The starting design was a 93-residue helical minibinder directed at YmcA, a cell fate regulator of the YheA/YmcA/DUF963 family from Alicyclobacillus. Its first two helices lay against a largely nonpolar helical surface of the target, and the loop joining them reached toward further target helices. All structures and shifts in binding described here were computed by a model that evaluates predicted interfaces, and none was measured.

Target sequence: MSVIEKDTNRVLLLAKADAIAAAIAGSEEAKSFWQARAKMERHVEAQKLFDELKRKTNALLTLKDRLGEKHEKYQRMKAETDALWDRLADIPVALQYKAAQDELNGLLQEVTLIMLARLREQLPVERGPRQCGSGGCSSGGCGGSCGGH

Starting binder sequence: SVNIEDLAAALEILSFLLYQSNITFSEDNYDGKIYVLKTMIAIADKMSKEEAEVAKKAKSYLEKIIKDSDDLSDKIRKLLDKAIKKLDKIINS

The predicted pose of the binder on its target:
């Protein structure tokens, strides 16, 4: 392959990556998310609750990995996290933001799964199983073909 | 069979998608993020210095996740660090 042909192929591949990013950024899901986020930025109480919920969710996932869902410490933190969701549910701008976030995440997950399915067909050496490990897969469930529920 | 150039392009796109999904809060994609990171590590194991430019771009996205995230789970953080280490090996080869 000539140096010119190889350089041309690299430019084409980079253009494909940029096209995917631009399509996501221009989607209705992305536009709705940024509009809802702008409203959230003006609501200090909702921002604080979301930040705390994010921190507790990450800690909960760590506890699940370390101790399992049946452990008392996990169950207690889960209850605290659920209570924060209940408080957030009473704030309309936060509900709108969460809904818009879920739609954008749905789009991102769909694109990601398509890519992973294609790669799995061509890269069989490392098929790390999806860890469908938890009730932390709330409303979304265990994604994909995690045959070992 | 997919050649290394296509795998490297897929790595770059996966790193972008992982970054975008991280700035939108959701516990629903946790297992998916783990699978993406493991896939990226597997691709990086096949890359060489000829893919250093793609490795730089992918590393940049992973570093942004660490910089912009306020408390990653231990498992996600360990996978990010492992992926970055493998990409650094390619960049510095």
């Amino acid at each position: 392959m000539s140096v010119i042909e190889k350089d041309t192929n690299r430019v084409l591949l980079l253009a494909k990556a940029d096209a995917i990013a631009a399509a996501i950024a221009g989607s209705e899901e992305a536009k709705s998310f940024w509009q809802a986020r702008a409203k959230m930025e003006r609501h200090v109480e909702a921002q604080k609750l979301f930040d705390e919920l994010k921190r507790k969710t990450n800690a909960l996932l760590t506890l699940k990995d370390r101790l399992g869902e049946k452990h008392e410490k996990y169950q207690r933190m889960k209850a605290e996290t659920d209570a924060l969701w209940d408080r957030l549910a009473d704030i309309p701008v936060a509900l709108q933001y969460k809904a818009a976030q879920d739609e954008l995440n749905g789009l991102l997950q769909e694109v990601t799964l398509i890519m992973l399915a294609r790669l799995r067909e061509q890269l069989p050496v490392e098929r790390g199983p999806r860890q469908c490990g938890s009730g932390g897969c709330s409303s979304g469930g265990c994604g994909g073909s995690c045959g070992g529920h | 069979s997919v050649n290394i150039e296509d795998l490297a392009a897929a790595l770059e796109i996966l790193s972008f998608l992982l970054y975008q999904s991280n700035i939108t809060f959701s516990e629903d994609n946790y297992d998916g993020k783990i699978y993406v990171l493991k896939t990226m590590i597997a691709i990086a194991d096949k890359m060489s210095k000829e893919e250093a430019e793609v490795a730089k771009k992918a590393k940049s996205y992973l570093e942004k996740i660490i910089k912009d995230s306020d408390d990653l789970s231990d498992k996600i953080r360990k996978l990010l660090d492992k992926a970055i280490k493998k990409l650094d090996k390619i960049i510095n080869s």

Each variant was made from the incumbent, meaning the best design up to that point, and was compared with it. All changes were in the binder.

The first variant changed Phe25 to Ala in the connecting loop, where the ring had rested against target Leu53, Lys54, Thr57 and Trp85. It ranked lower than the starting design. No reliable pose was obtained, but a methyl group probably could not replace the broad nonpolar contact of the ring.

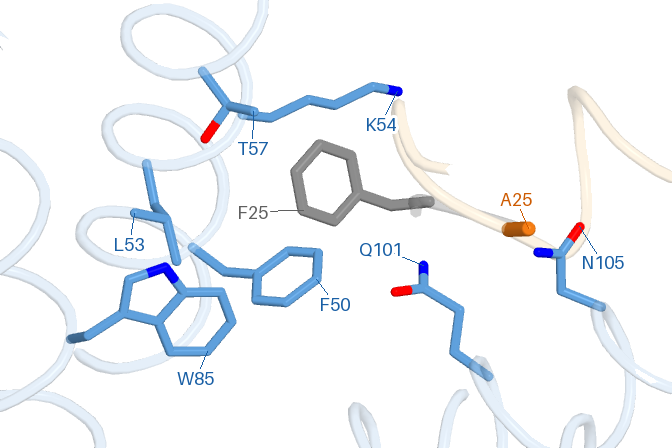
Phe25 to Ala, with the old side chain gray, the new one orange, and target residues including Leu53, Lys54, Thr57 and Trp85 blue. Throughout, dashed lines are the polar contacts of just the one model drawn; the text goes by what most predictions agree on, which may be fewer bonds.

The adjacent Ser26, which only grazed target Asn105, was changed to Phe. The calculation disfavored this variant and could not place it with confidence. A bulky ring may have crowded the loop, although no contacts were available to confirm this.

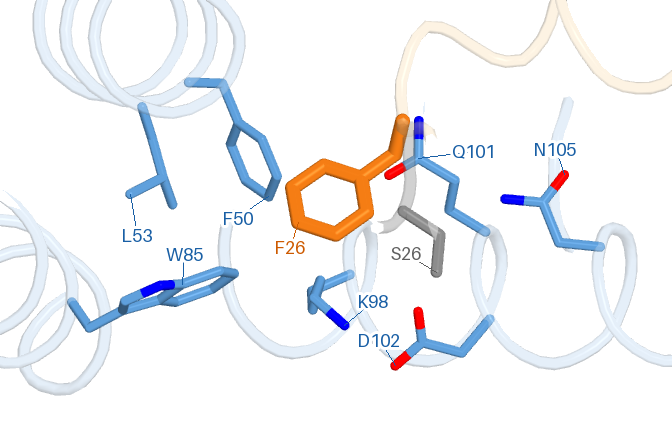
Ser26 to Phe, with target Phe50, Trp85, Gln101 and Asn105.

Two changes in the first helix came together, Ile13 to Ala and Ile23 to Glu. Ile13 had lain against target Ala17, Ile20 and Met115, while Ile23 just reached target Phe33. The pair was predicted to bind worse. Its pose was uncertain, and either lost nonpolar bulk or a new charge beside an aromatic ring could have been responsible.

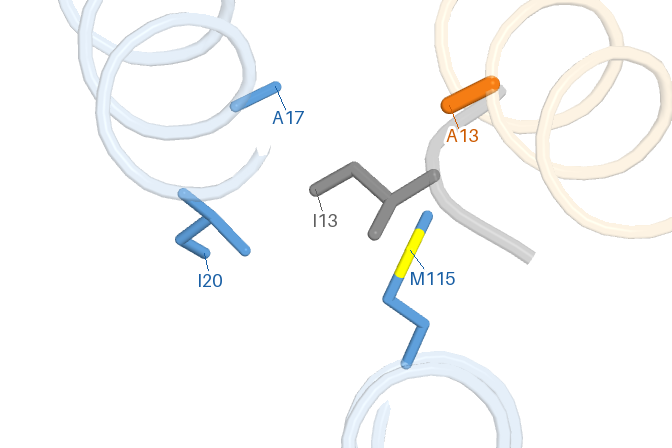
Ile13 to Ala, beside target Ala17, Ile20 and Met115.

In the loop, Thr24 to Asn was combined with Glu27 to Ile. Thr24 had contacted target Phe33, Gln101 and Leu104 and made backbone and side-chain hydrogen bonds with target Asn105, and Glu27 had touched target Thr57. This variant came out far behind in the prediction, with no dependable pose. Disturbing the threonine's mix of packing and hydrogen bonding was a plausible cause, but neither change was tested alone.

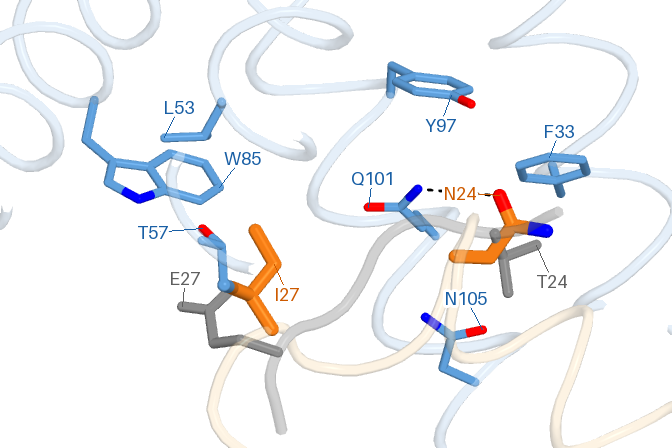
Thr24 to Asn and Glu27 to Ile, with target Phe33, Thr57, Gln101 and Asn105.

Gly32, in the second helix and without any consistent target contact, was changed to Leu. The variant ranked higher and replaced the starting design as the incumbent. Leu32 lay against target Gln109, Thr112 and Leu113, apparently filling space that glycine had left empty. Leucine's greater preference for a helix may also have helped.

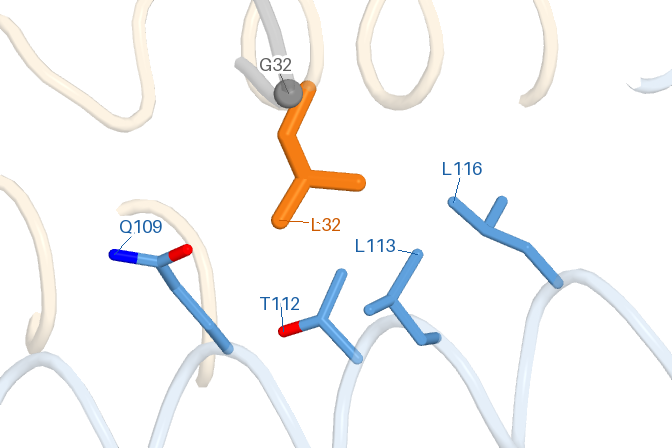
Gly32 to Leu, facing target Gln109, Thr112, Leu113 and Leu116.

The next variant paired Leu7 to Met, in the first helix, with Asp71 to His, in the loop before the fourth. Leu7 had touched target Leu123, and Asp71 had shared a backbone hydrogen bond with target Asn58. The variant ranked about level with the incumbent and was not kept. Both interactions survived, and His71 added contact with target Lys54 and Arg55, while binder Tyr35 lost target Arg127. The gain and loss may have offset each other.

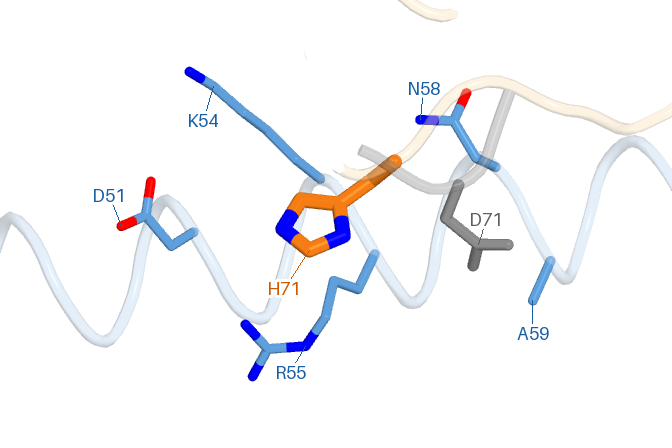
Asp71 to His, near target Lys54, Arg55 and Asn58.

Ile13, which in the incumbent touched target Ala17 and Met115, was changed to Leu. This was predicted to stabilize the complex and was carried forward. The leucine met target Ile20 and Met115. Elsewhere, binder Glu5 gained contact with target Arg10, and binder Phe25 gained target Trp85 but lost a backbone hydrogen bond to target Gln101. Since the two side chains are equal in size, the benefit probably came from shape or helix preference.

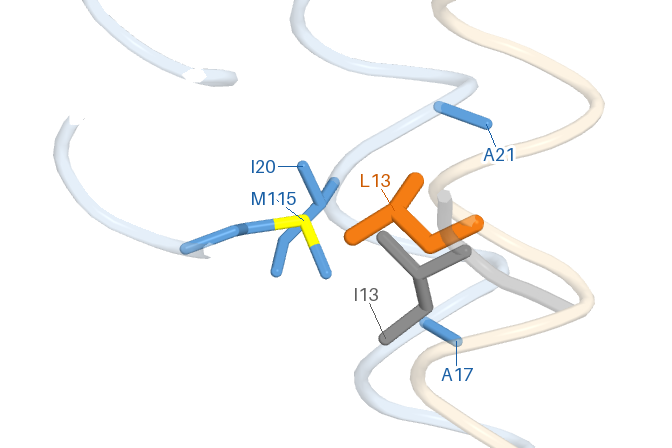
Ile13 to Leu, among target Ala17, Ile20, Ala21 and Met115.

Earlier in the same helix, Asp6 made only glancing contact with target Leu13 and was changed to Val. The calculation favored the variant, which became the incumbent. Val6 touched that leucine just as lightly, and the one new contact lay elsewhere, between binder Ala42 and target Leu123. Removing a charge near a nonpolar side chain may have helped, but the local contacts did not explain the result.

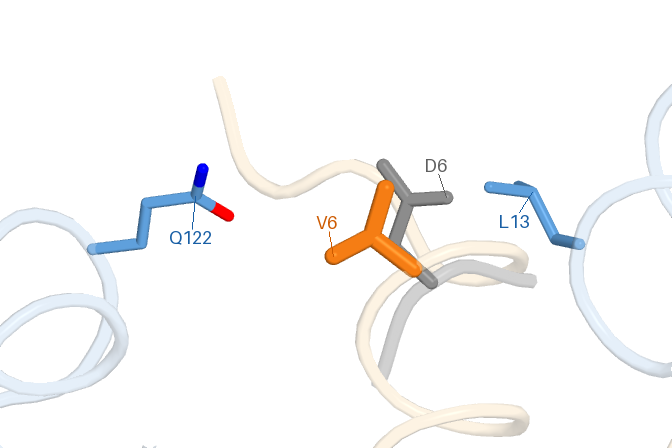
Asp6 to Val, with target Leu13 and Gln122.

Asn29 to His, in the connecting loop, was tried with Tyr35 to Phe, in the second helix. Asn29 had touched target Gln109, and Tyr35 had spanned target Leu116, Val125 and Arg127. Predicted binding was far worse. His29 contacted target Asn105 and hydrogen-bonded to target Gln109, but Phe35 met only target Arg127 and Gly128. Binder Leu13 and Ala42 also lost target Ala21 and Leu123, respectively. The new hydrogen bond seemingly could not make up for the lost packing, though the blame could not be assigned to either change.

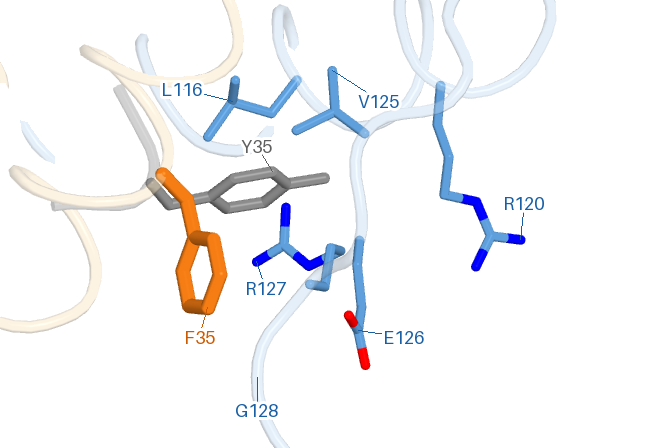
Tyr35 to Phe, with target Leu116, Val125, Arg127 and Gly128.

Ala10, whose methyl group met target Leu119 from the first helix, was changed to Ile. The variant ranked far lower. Ile10 reached target Met115 as well as Leu119, but binder Leu13 lost target Ala21, and binder Leu14 shifted from target Met115 to Leu116. The larger, branched side chain probably acted as a wedge, gaining contact at its neighbours' expense.

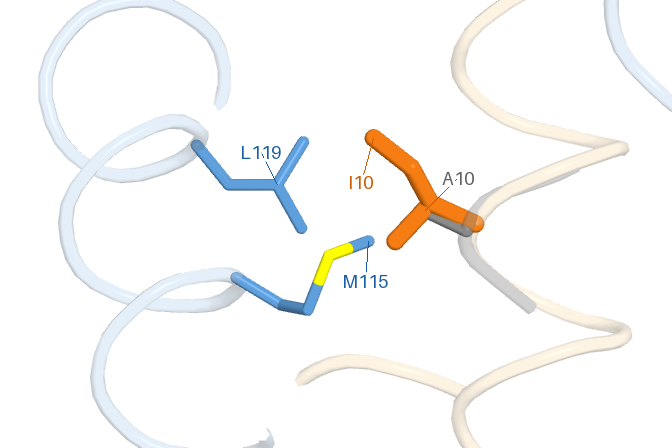
Ala10 to Ile, opposite target Met115 and Leu119.

At the end of the first helix, Ile23, by then resting on target Phe33 and Trp34, was changed to Met. Predicted binding was essentially unchanged, and the incumbent stood. Met23 kept only the tryptophan contact, suggesting that this position tolerated some variation in nonpolar shape.

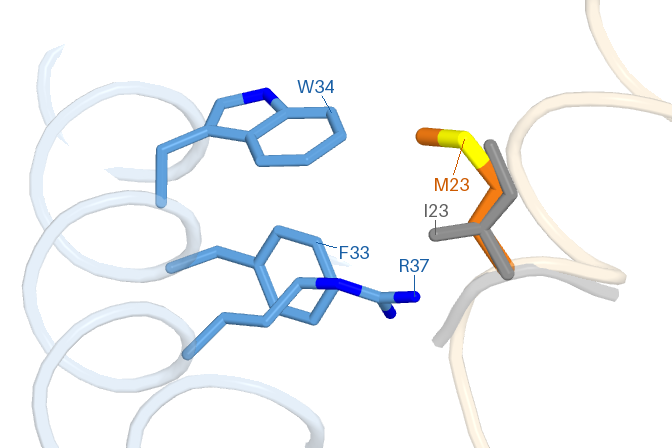
Ile23 to Met, beside target Phe33, Trp34 and Arg37.

Tyr35 was next changed to Glu, replacing the ring that lay across target Leu116, Val125 and Arg127. The variant came out about even in the prediction and was not retained. Glu35 still touched target Leu116 and formed a salt bridge with target Arg120, while binder Phe25 and Ala42 lost target Trp85 and Leu123, respectively. The charge pair may have compensated for the reduced packing, so an aromatic ring did not appear essential here.

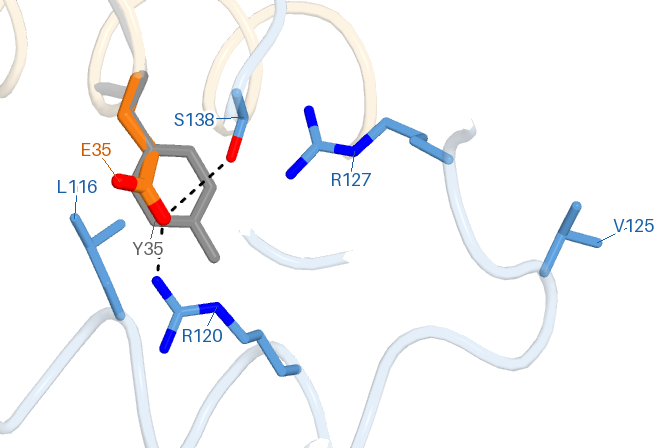
Tyr35 to Glu, with target Leu116, Arg120, Val125 and Arg127.

Loop residue Asp28, which only brushed target Gln109, was changed to Asn. The calculation had no clear preference, so Asp28 stayed. Asn28 made no persistent target contact, although binder Asp71 gained packing against target Asn58. The charge at position 28 probably lay too far toward the edge of the interface to matter much.

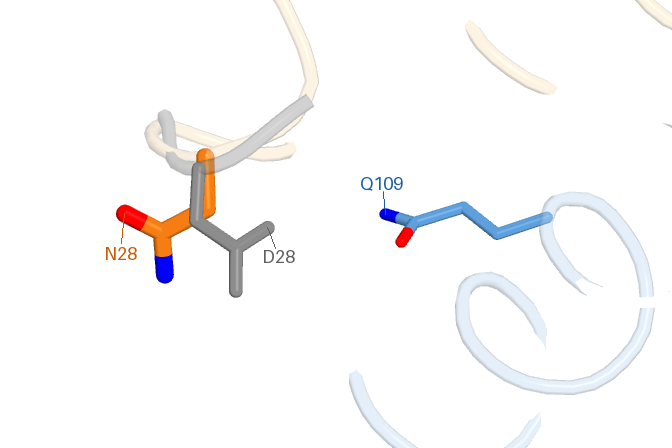
Asp28 to Asn, near target Gln109.

Another variant changed Ala10 to Arg, at the point where the first helix met target Leu119. It was predicted to destabilize the complex greatly. The arginine contacted target Met115 and Leu119, and binder Leu13 and Leu14 were affected just as they had been by isoleucine. Binder Tyr35 gained target Glu126, and binder Glu50 formed a salt bridge with target Lys6. The same losses from two chemically different replacements pointed to size as the likely problem.

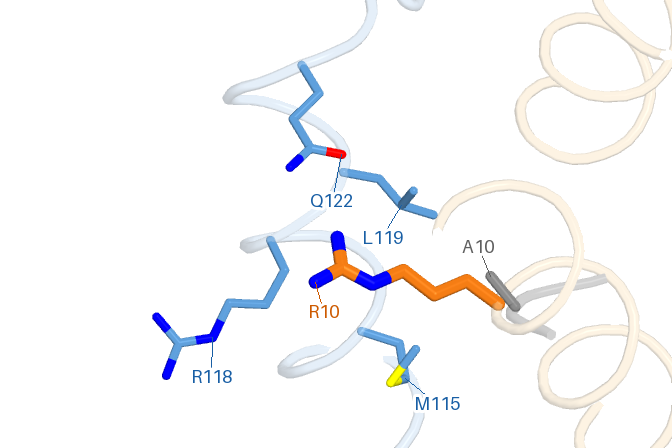
Ala10 to Arg, with target Met115, Arg118, Leu119 and Gln122.

Phe25 to Ser was combined with Tyr30 to Asp. In the incumbent, Phe25 sat among target Phe50, Lys54, Thr57 and Trp85, with backbone hydrogen bonds to target Gln101 and Asn105. Tyr30, in the second helix, lay on target Leu61 and hydrogen-bonded to target Asp65. The calculation strongly disfavored the pair. Ser25 only skimmed target Gln101 and Asn105, Asp30 had no stable contact, and binder Asn29 and Asp71 lost target Gln109 and Arg55, respectively. Removing both rings probably cost more than new backbone hydrogen bonds elsewhere returned, and target Asp65 may have repelled the new aspartate.

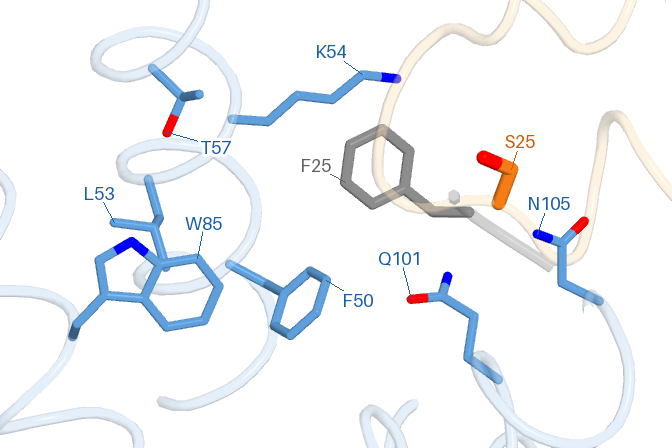
Phe25 to Ser, with target Phe50, Lys54, Thr57, Trp85, Gln101 and Asn105.

Leu13 to Val and Leu32 to Arg were then made together. Binder Leu13 had contacted target Ile20, Ala21 and Met115, and Leu32 had covered target Gln109, Thr112 and Leu113. The variant fell far behind the incumbent in the prediction. Val13 touched target Ala17, Ile20 and Met115, while binder Leu14 lost that methionine. Arg32 hydrogen-bonded to target Gln109 and kept target Thr112 but lost target Leu113. Poorer nonpolar fit at either site could have accounted for the result.

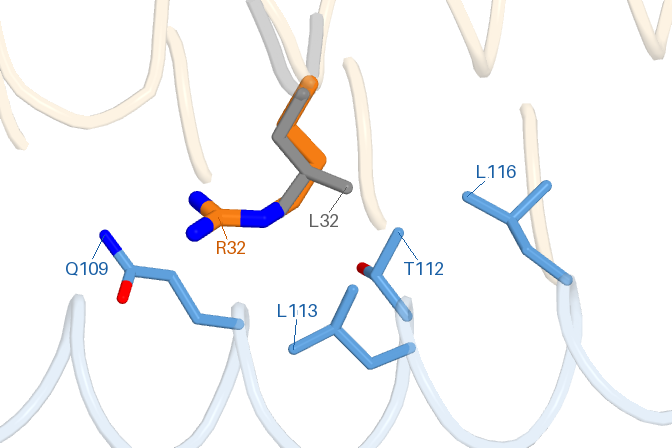
Leu32 to Arg, facing target Gln109, Thr112, Leu113 and Leu116.

Tyr30 to Lys was paired with Asp70 to Trp. Tyr30 had engaged target Leu61 and Asp65, and loop residue Asp70 had formed a salt bridge with target Arg55. This variant was predicted to bind far worse. Lys30 made a salt bridge with target Asp65 but left target Leu61, and Trp70 lay against target Asp51 and Arg55 without the former charge pairing. Among other shifts, binder Leu17 and Asn29 lost target Thr112 and Gln109, respectively. The new interactions were presumably poor substitutes for the old, but the two changes were not separated.

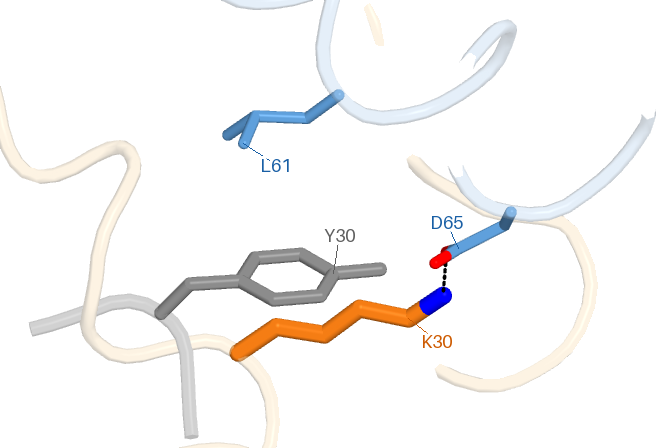
Tyr30 to Lys, beside target Leu61 and Asp65.

Gln20 to Met, in the first helix, was accompanied by Ser69 to Asn, in the loop before the fourth. Gln20 had rested on target Leu108, whereas Ser69 had no lasting target contact. The variant came out ahead in the prediction, and both changes were kept. Met20 stayed on target Leu108, Asn69 hydrogen-bonded to target Lys54, and binder Asp71 gained a salt bridge to the same lysine. A better nonpolar match for the leucine, the added polar interactions, or both may have supplied the gain.

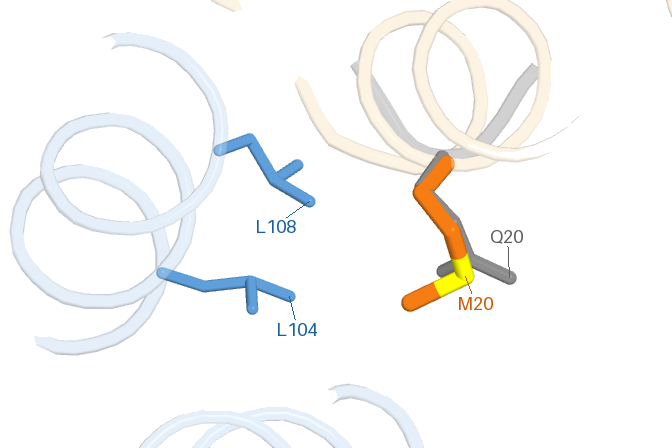
Gln20 to Met, with target Leu104 and Leu108.

This variant was the best design overall and ranked far higher than the start. It carried Asp6 to Val, Ile13 to Leu, Gln20 to Met, Gly32 to Leu and Ser69 to Asn, and its interface was predicted with confidence.

Final binder sequence: SVNIEVLAAALELLSFLLYMSNITFSEDNYDLKIYVLKTMIAIADKMSKEEAEVAKKAKSYLEKIIKDNDDLSDKIRKLLDKAIKKLDKIINS

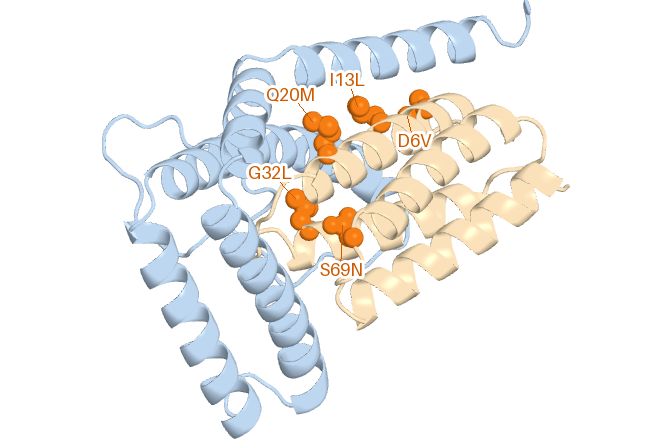
The final complex, with the target pale blue, the binder pale orange and the side chains that differ from the start as orange spheres.

Overall, the predictions favored closely fitted nonpolar side chains along the target surface from Leu108 to Leu123 and around target Ile20 and Ala21. On the binder, this meant leucine at positions 13 and 32 and a small alanine at position 10, with Leu14, Phe16, Leu17 and Met20 continuing the contact face. Valine was preferred to aspartate at position 6 for unclear reasons. The favored designs also kept binder Thr24 hydrogen-bonded to target Asn105, the Phe25 ring against target Lys54 and Thr57 and their nonpolar neighbours, and Tyr30 against target Leu61 and Asp65, while polar Asn69 and Asp71 engaged target Lys54 in the best design. The evidence for positions 20, 24, 30 and 69 came only from paired changes. Methionine at 23, asparagine at 28 and glutamate at 35 were tolerated without benefit. The predictions disfavored added bulk at positions 10 and 26, removal of the ring at 25, and combinations that put a charge at 30 or 32 at the cost of nonpolar contact, even when a new salt bridge or hydrogen bond formed.